# Side-chain changes in a minibinder for a Nocardiaceae protein

Target, an alternate-type signal peptide domain-containing protein from Nocardiaceae: MNKQTKGAIAAGAAALLLAGGAGTMAAWNASSNVAGGAINSGKLSLAQEGATGWTVNGTAVSDIATYLAVPGDVIVYNAAFKIGAAGDNLEATLDVDEGSISGDLAAALDPEVTVTLNGAPLAGGVITDANDGQVVQAQVTFNFDASGTNYQNVDADLSDFTVTLTQQ

Starting minibinder, 67 residues: NELLSRRRADGKDIVTRRVPGSTITVIEDANSVEVEFSARIPVAPAEEWPRLRRERRRAAGGAAAPQ

In silico complex, binder last:
């Protein structure tokens, strides 16, 4: 249940930096040079911080698409971003949507999303200049449990897992 | 880490990249940045589950359960 109906209205421009393997936001910074960017553009940024990627049972997996999951596996995607927030009256909303999983394994892999900001559970998601330099950590955990189901040679697709930073 | 596409639509700049095991799409407009992740997680055939679980338990340093 989202609190979208209590939602903040966001305005302004933001930049995202993501560097997992080659997930740098160099293209994103080039995108912020798009003509017509607001004068406030670039006051917000998300820069990749630390290790990003998949683990299975605590061990890093470089390409999850080549890992054949079995029941009992704990599959985790980790992403961390350093927040850049500058501006005396800056207010933004950080939102993480857990996305959805489809396919015959959806019930067996039901994702659990954990988000922390500066090491504490994310609450409210309001970002101001007090959050400059803090790290948001997103973790999606899939506990493969096939008890009572007939799974055969199927895959699971995660889609629409998003991290959004919106200036108010 | 491969650039798959870059386009501008509806006032948004949309950049999609393939990274190992997933696809990352960055969508930017004047007010927001969104990062979208997608991935496929394949599952082993059921007849392979006992063998793979045993092999992976051994590789993780898990000897037979202690007494």
């Amino acid at each position: 249940m989202n609190k979208q109906t209590k939602g903040a209205i966001a305005a302004g421009a933001a930049a995202l930096l993501l560097a997992g393997g080659a997930g740098t936001m160099a293209a994103w910074n080039a995108s912020s040079n798009v003509a017509g960017g607001a004068i406030n553009s670039g006051k917000l940024s998300l820069a990749q911080e630390g290790a990003t990627g998949w683990t299975v049972n605590g061990t890093a997996v470089s390409d999850i698409a080549t890992y054949l999951a079995v029941p009992g596996d704990v599959i985790v995607y980790n992403a961390a971003f350093k927040i850049g927030a500058a501006g005396d009256n800056l207010e933004a909303t950080l939102d993480v949507d857990e996305g959805s999983i489809s396919g015959d394994l959806a019930a067996a892999l039901d994702p659990e999303v954990t988000v922390t900001l500066n090491g504490a559970p994310l609450a409210g998601g309001v970002i101001t200049d007090a959050n400059d330099g803090q790290v948001v950590q997103a973790q999606v955990t899939f506990n493969f449990d096939a008890s009572g189901t007939n799974y055969q040679n199927v895959d699971a697709d995660l889609s629409d897992f998003t991290v959004t930073l919106t200036q108010q | 880490n491969e650039l798959l596409s870059r386009r501008r639509a509806d006032g948004k700049d949309i950049v999609t990249r393939r990274v190992p095991g997933s696809t990352i799409t960055v969508i930017e407009d004047a007010n927001s940045v969104e990062v979208e992740f997608s991935a496929r997680i394949p599952v082993a055939p059921a007849e392979e589950w006992p063998r793979l679980r045993r092999e992976r338990r051994r590789a993780a340093g898990g000897a037979a359960a202690p007494q």

The binder's fourth strand, residues 32–43, paired through backbone hydrogen bonds with the target strand running from Asn153 to Gln167. Its side chains met target Trp54, Tyr77, Phe142 and Phe144, while the following loop and helix lay against the target's 67–71 loop.

All structures and outcomes here are computed predictions, untested by experiment. Each round mutated the best binder so far, called the parent, and mutations carried forward only when the variant came out ahead.

## Round 1: Asn1Lys/Ala30Tyr/Pro42Arg

Binder Pro42 rested against target Ala65 and Leu68, Ala30 grazed target Ala13, and Asn1 had no steady partner. The variant came out level with the parent in the prediction. The binder shifted, and Arg42 lost proline's packing but kept the backbone bond to target Ala69, which may matter more.

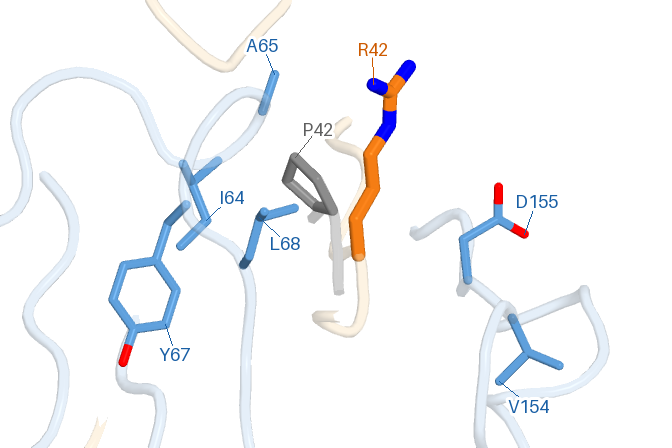
Pro42Arg, with the old side chain gray, the new one orange, and target residues, including Ala65 and Leu68, blue. In every panel, a dashed line is a polar contact in that particular model; the text counts only contacts that most of the models share.

## Round 2: Val15Arg/Pro42Lys

Pro42, beside target Ala65 and Leu68, changed along with Val15, which brushed target Ser31. Predicted binding was essentially unchanged. In a shifted pose, Lys42 touched target Leu68 and hydrogen-bonded to the Ala65 backbone, while Arg15 found no partner. Position 42 appeared to tolerate long, basic side chains.

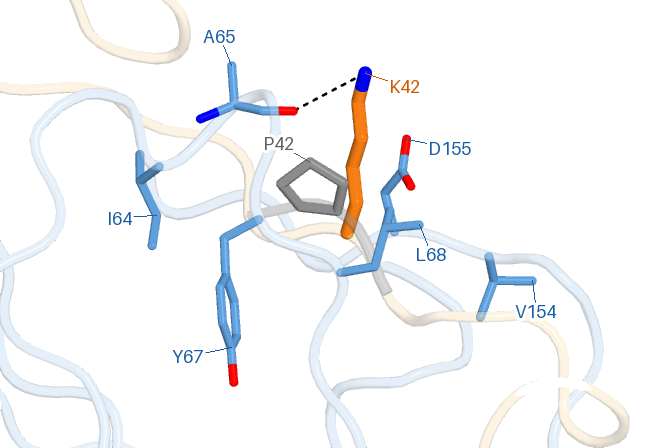
Pro42Lys beside target Ala65, Tyr67 and Leu68.

## Round 3: Asp29Glu/Ile41His

Binder Ile41 nestled against target Trp54 and Phe142, whereas Asp29 only skimmed target Ala13. The pair was predicted to diminish binding. The binder could not be placed reliably. A polar ring in a hydrophobic pocket was a plausible cause, though this round did not separate the mutations.

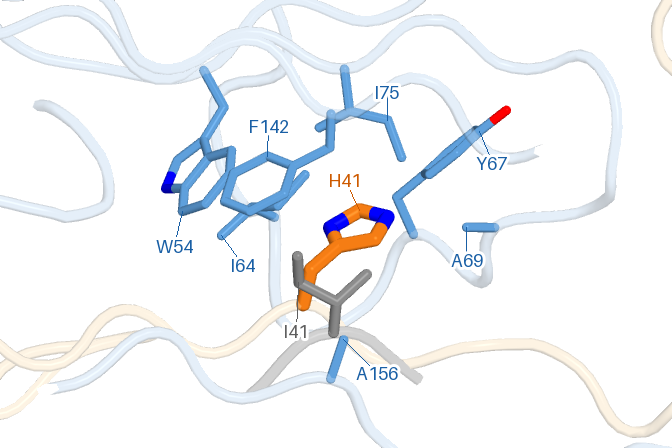
Ile41His among target Trp54, Ile75 and Phe142.

## Round 4: Gly21Met/Ser32Phe/Pro45Thr

The backbone of binder Gly21 bonded to target Asp63, Ser32 touched target Thr166, and Pro45 grazed target Asn153. This variant came out behind in the prediction. Its placement was uncertain, so contacts offered no explanation, although replacing glycine or proline can reshape a loop.

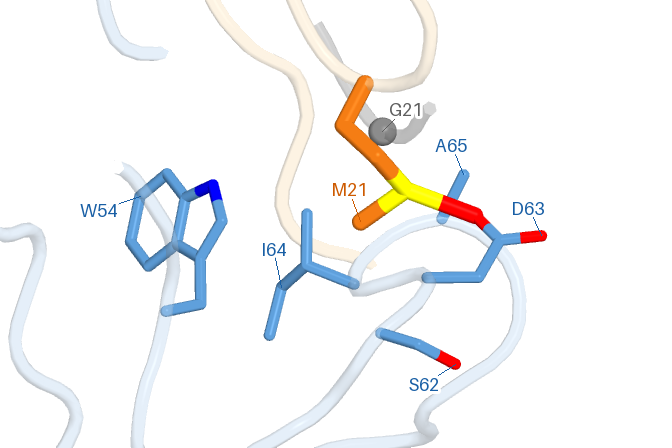
Gly21Met near target Ser62, Asp63 and Ile64.

## Round 5: Asn1Thr/Asp29Tyr/Val33Tyr

Binder Val33 touched target Ala14 and paired with the Leu165 backbone. Asp29 brushed target Ala13, and Asn1 was free. Together the mutations were predicted to diminish binding. No dependable arrangement emerged; perhaps tyrosine was too bulky at position 33, but no mutation could be singled out.

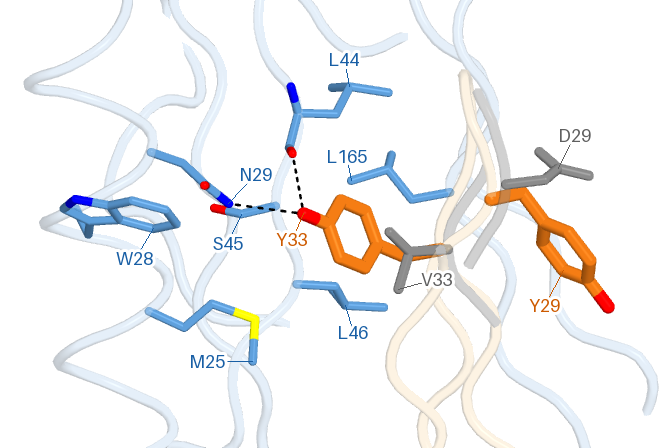
Val33Tyr and Asp29Tyr with target Trp28, Leu44, Leu46 and Leu165.

## Round 6: Pro20Ala/Glu36Arg

Binder Pro20 leaned on target Asp63, and Glu36 lay against target Thr162 and the similarly charged Asp160. The variant came out ahead in the prediction and became the parent.

As the binder shifted, Ala20 formed a backbone bond with target Ile64, Ser22 bonded to target Trp54, and Phe37 added a backbone bond to target Asp160. Binder Arg40 lost its salt bridge to target Asp157. Arg36 only grazed its neighbours, suggesting relief of repulsion more than a new attraction. Alanine also has the backbone NH that proline lacks, so either mutation could have helped.

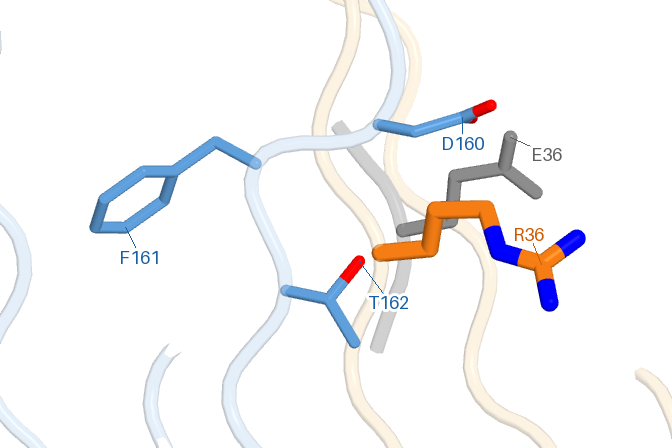
Glu36Arg opposite target Asp160, Phe161 and Thr162.

## Round 7: Ile41His

Ile41, seated against target Trp54 and Phe142, now changed alone. The mutation was predicted to diminish binding sharply. His41 retained both aromatic neighbours and the backbone bond to target Ala156, so lost contacts were not the explanation. Burying histidine's polar nitrogens in an oily pocket was the likelier cost.

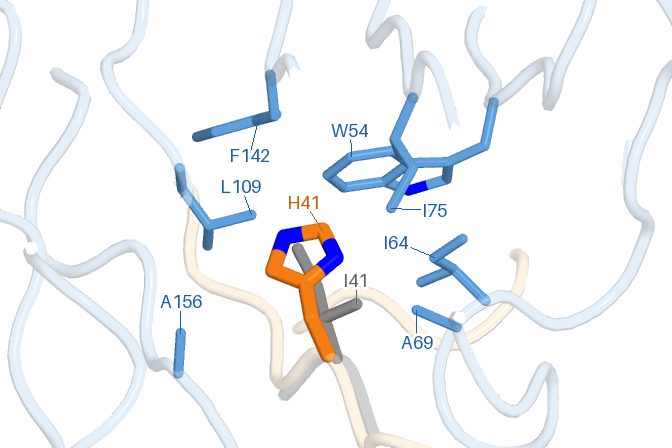
Ile41His with target Trp54, Leu109, Phe142 and Ala156.

## Round 8: Val26Ser/Asn31Glu

In this parent Val26 had no lasting contact, and Asn31 paired with the backbone of target Gln167. The prediction showed little difference. Glu31 kept that bond, which needs no particular side chain. The pose moved, bringing Ser26 against target Trp28 and restoring the salt bridge from Arg40 to target Asp157, without net benefit.

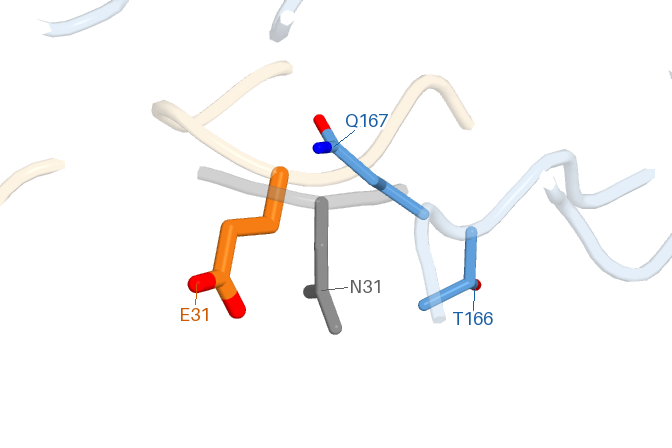
Asn31Glu beside target Thr166 and Gln167.

## Round 9: Asn1Phe/Glu34Thr/Trp49Lys

Binder Trp49 covered target Val70, Pro71 and Tyr151, Glu34 touched target Thr162, and Asn1 was unengaged. In the prediction, the variant came out behind. Thr34 gained a hydrogen bond to target Thr164, but Phe1 and Lys49 found no partners, and the binder's helix lost contacts with target Val70 and Tyr67. Removing the broad tryptophan ring probably contributed, though that change was not isolated.

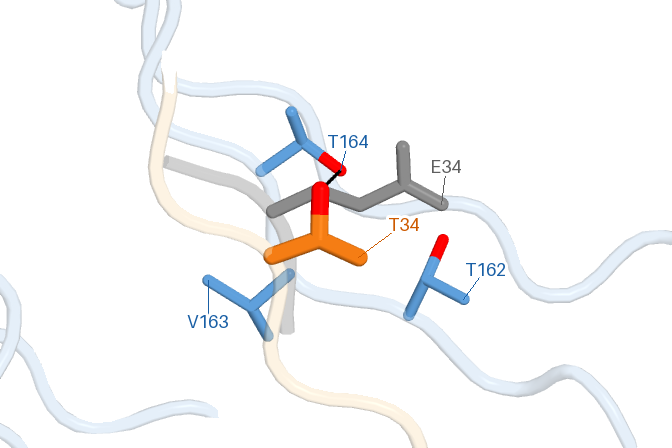
Glu34Thr across from target Thr162, Val163 and Thr164.

## Round 10: Val43Ser

Binder Val43 sat among target Ala69, Leu105, Phe144 and Val154. Serine was predicted to boost binding and was carried forward.

Ser43 still touched target Leu105 and Phe144, and now hydrogen-bonded to the backbone of target Tyr151, Asn153 and Val154. Binder Ala44 gained a backbone bond to target Asn153. The small hydroxyl apparently satisfied backbone groups that valine could not: a site lined with hydrophobic side chains can still offer polar partners.

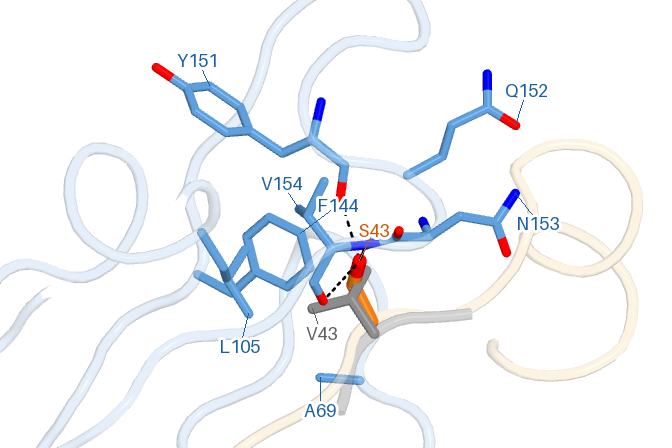
Val43Ser among target Phe144, Tyr151, Asn153 and Val154.

## Round 11: Phe37Met/Leu52Val/Ala63Asp

Binder Phe37 pressed on target Tyr77 and Phe161, Leu52 touched target Val70, and Ala63 was free. This combination came out ahead in the prediction, and all three mutations entered the parent.

Met37 lay against target Trp54, Tyr77 and Leu158, Val52 grazed target Thr149, and binder Asp63 stayed unengaged. Ser38 regained a bond to the target's Asp160 backbone, while the helix lost bonds to target Tyr67 and Pro71. Flexible methionine may have fitted the aromatic groove better, but the credit belonged to the set.

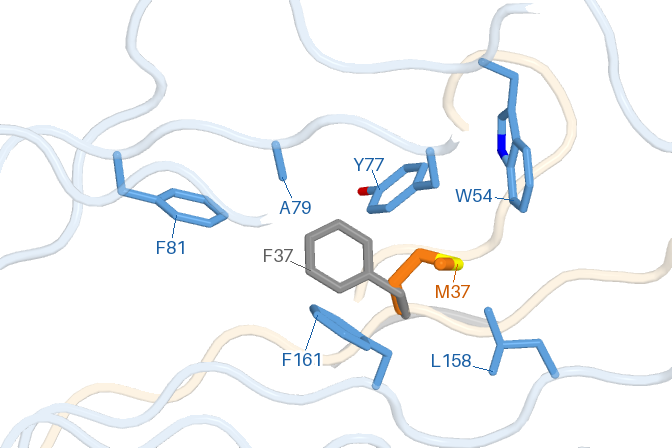
Phe37Met with target Trp54, Tyr77, Leu158 and Phe161.

## Round 12: Leu4Val/Ala46Tyr/Asp63Ala

Binder Ala46 touched target Thr149 and Gln152, while binder Leu4 and Asp63 had no steady partners. Predicted binding stayed about the same. Tyr46 reproduced alanine's contacts, so its ring apparently added little, and positions 4 and 63 remained off the interface.

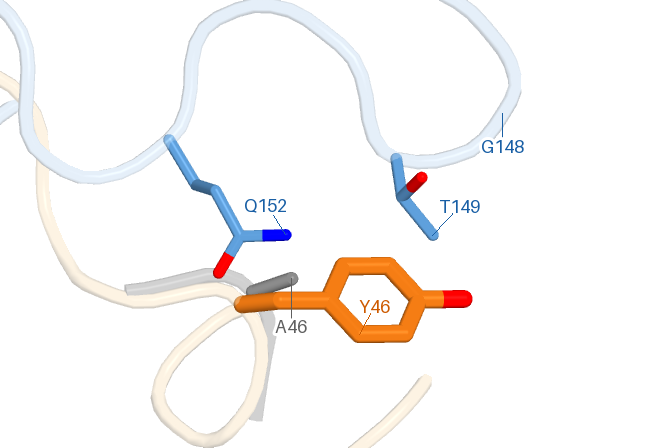
Ala46Tyr near target Gly148, Thr149 and Gln152.

## Round 13: Met37Phe/Ser43Val

These mutations restored the starting residues at Met37, which met target Trp54, Tyr77 and Leu158, and Ser43, which bonded to the target backbone around Asn153. The variant came out far behind in the prediction. Both replacements still packed, but the hydroxyl's bonds vanished, as did the bond from Ala44 to target Asn153. This agreed with round 10, leaving the share due to position 37 unresolved.

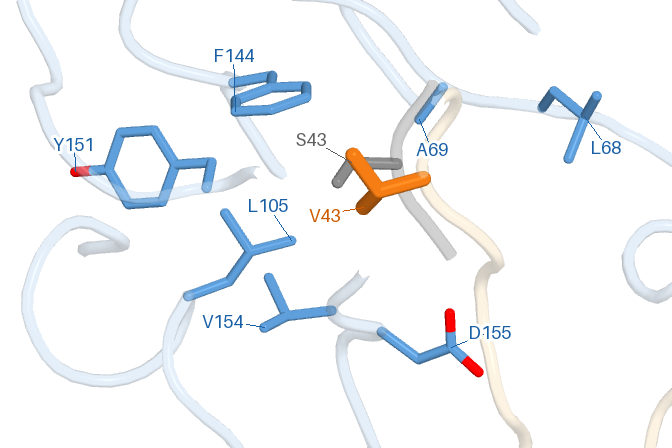
Ser43Val among target Leu105, Phe144, Tyr151 and Val154.

## Round 14: Asp13Arg/Ser38Ala/Arg51Glu

Binder Ser38 and Arg51 hydrogen-bonded to the target backbone at Asp160 and Gly148, respectively; Asp13 was free. The trio was predicted to diminish binding. Both bonds disappeared, and their loss plausibly outweighed the new contact between Arg13 and target Met25.

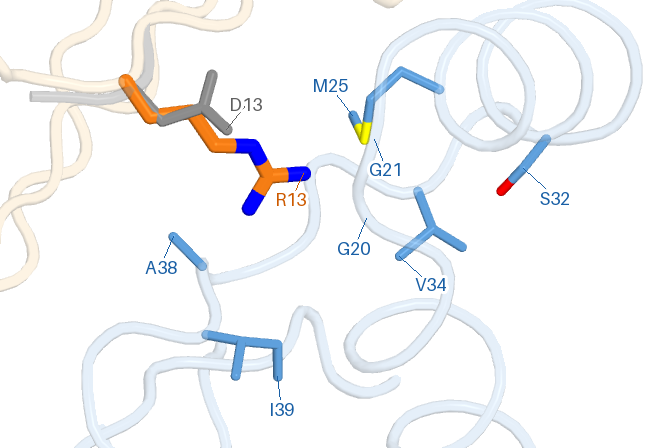
Asp13Arg near target Met25, Val34 and Ile39.

## Round 15: Val33Ile

Binder Val33 lay against target Ser45, Leu46 and Leu165. Isoleucine came out even with it in the prediction. Ile33 traded packing against target Leu165 for Leu44 and preserved the backbone pairing, suggesting room for an extra methyl group but little reward.

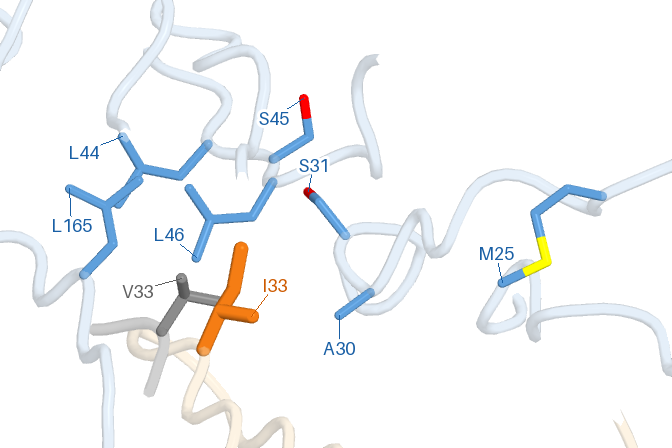
Val33Ile with target Leu44, Ser45, Leu46 and Leu165.

## Round 16: Glu34Leu/Ile41Met

Binder Glu34 touched target Thr162, and Ile41 occupied the pocket of target Trp54, Leu109 and Phe142. Predicted binding hardly moved. Leu34 also reached target Thr164, and Met41 kept isoleucine's partners. Unlike histidine, methionine is nonpolar, which probably explained its acceptance.

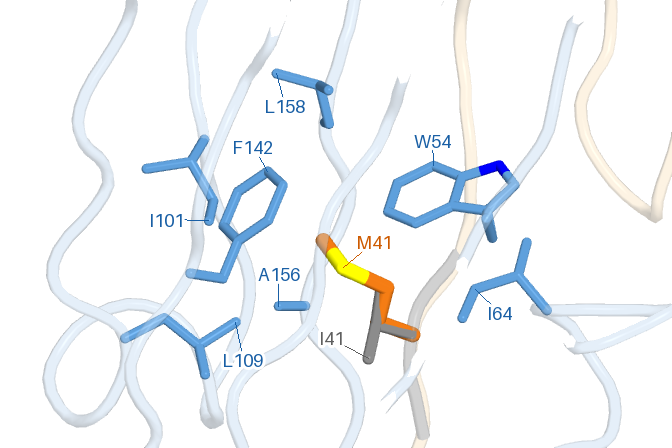
Ile41Met among target Trp54, Leu109 and Phe142.

## What the target wants from a binder

The best design, from round 11, came out far ahead of the start in the prediction, with a confidently modelled interface. It carried Pro20Ala/Glu36Arg/Phe37Met/Val43Ser/Leu52Val/Ala63Asp.

Final sequence: NELLSRRRADGKDIVTRRVAGSTITVIEDANSVEVRMSARIPSAPAEEWPRVRRERRRAAGGDAAPQ

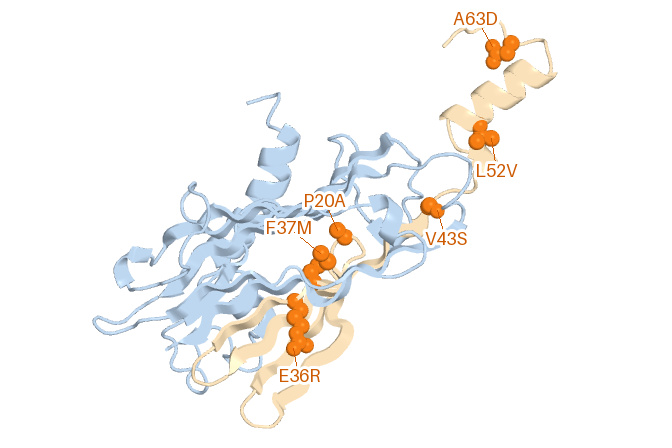
The final complex, with the target pale blue, the binder pale orange, and side chains that differ from the start as orange spheres.

The predictions favored a binder strand paired along target residues 153–167, with nonpolar side chains facing the hydrophobic groove: valine or isoleucine at binder position 33, and isoleucine or methionine at 41. Val35 and Ala39 also packed there but were never varied. Serine at 43, bonding to the target backbone, was the only gain traced to a single mutation.

Evidence from grouped mutations favored alanine at binder position 20, arginine over glutamate at 36, and methionine at 37, along with keeping the aromatic Trp49 and the hydrogen-bonding Ser38 and Arg51. Positions 31, 42 and 46 were permissive. The predictions argued most clearly against histidine at 41 and valine at 43, and more tentatively against a bulky ring at 33 or an acid facing target Asp160.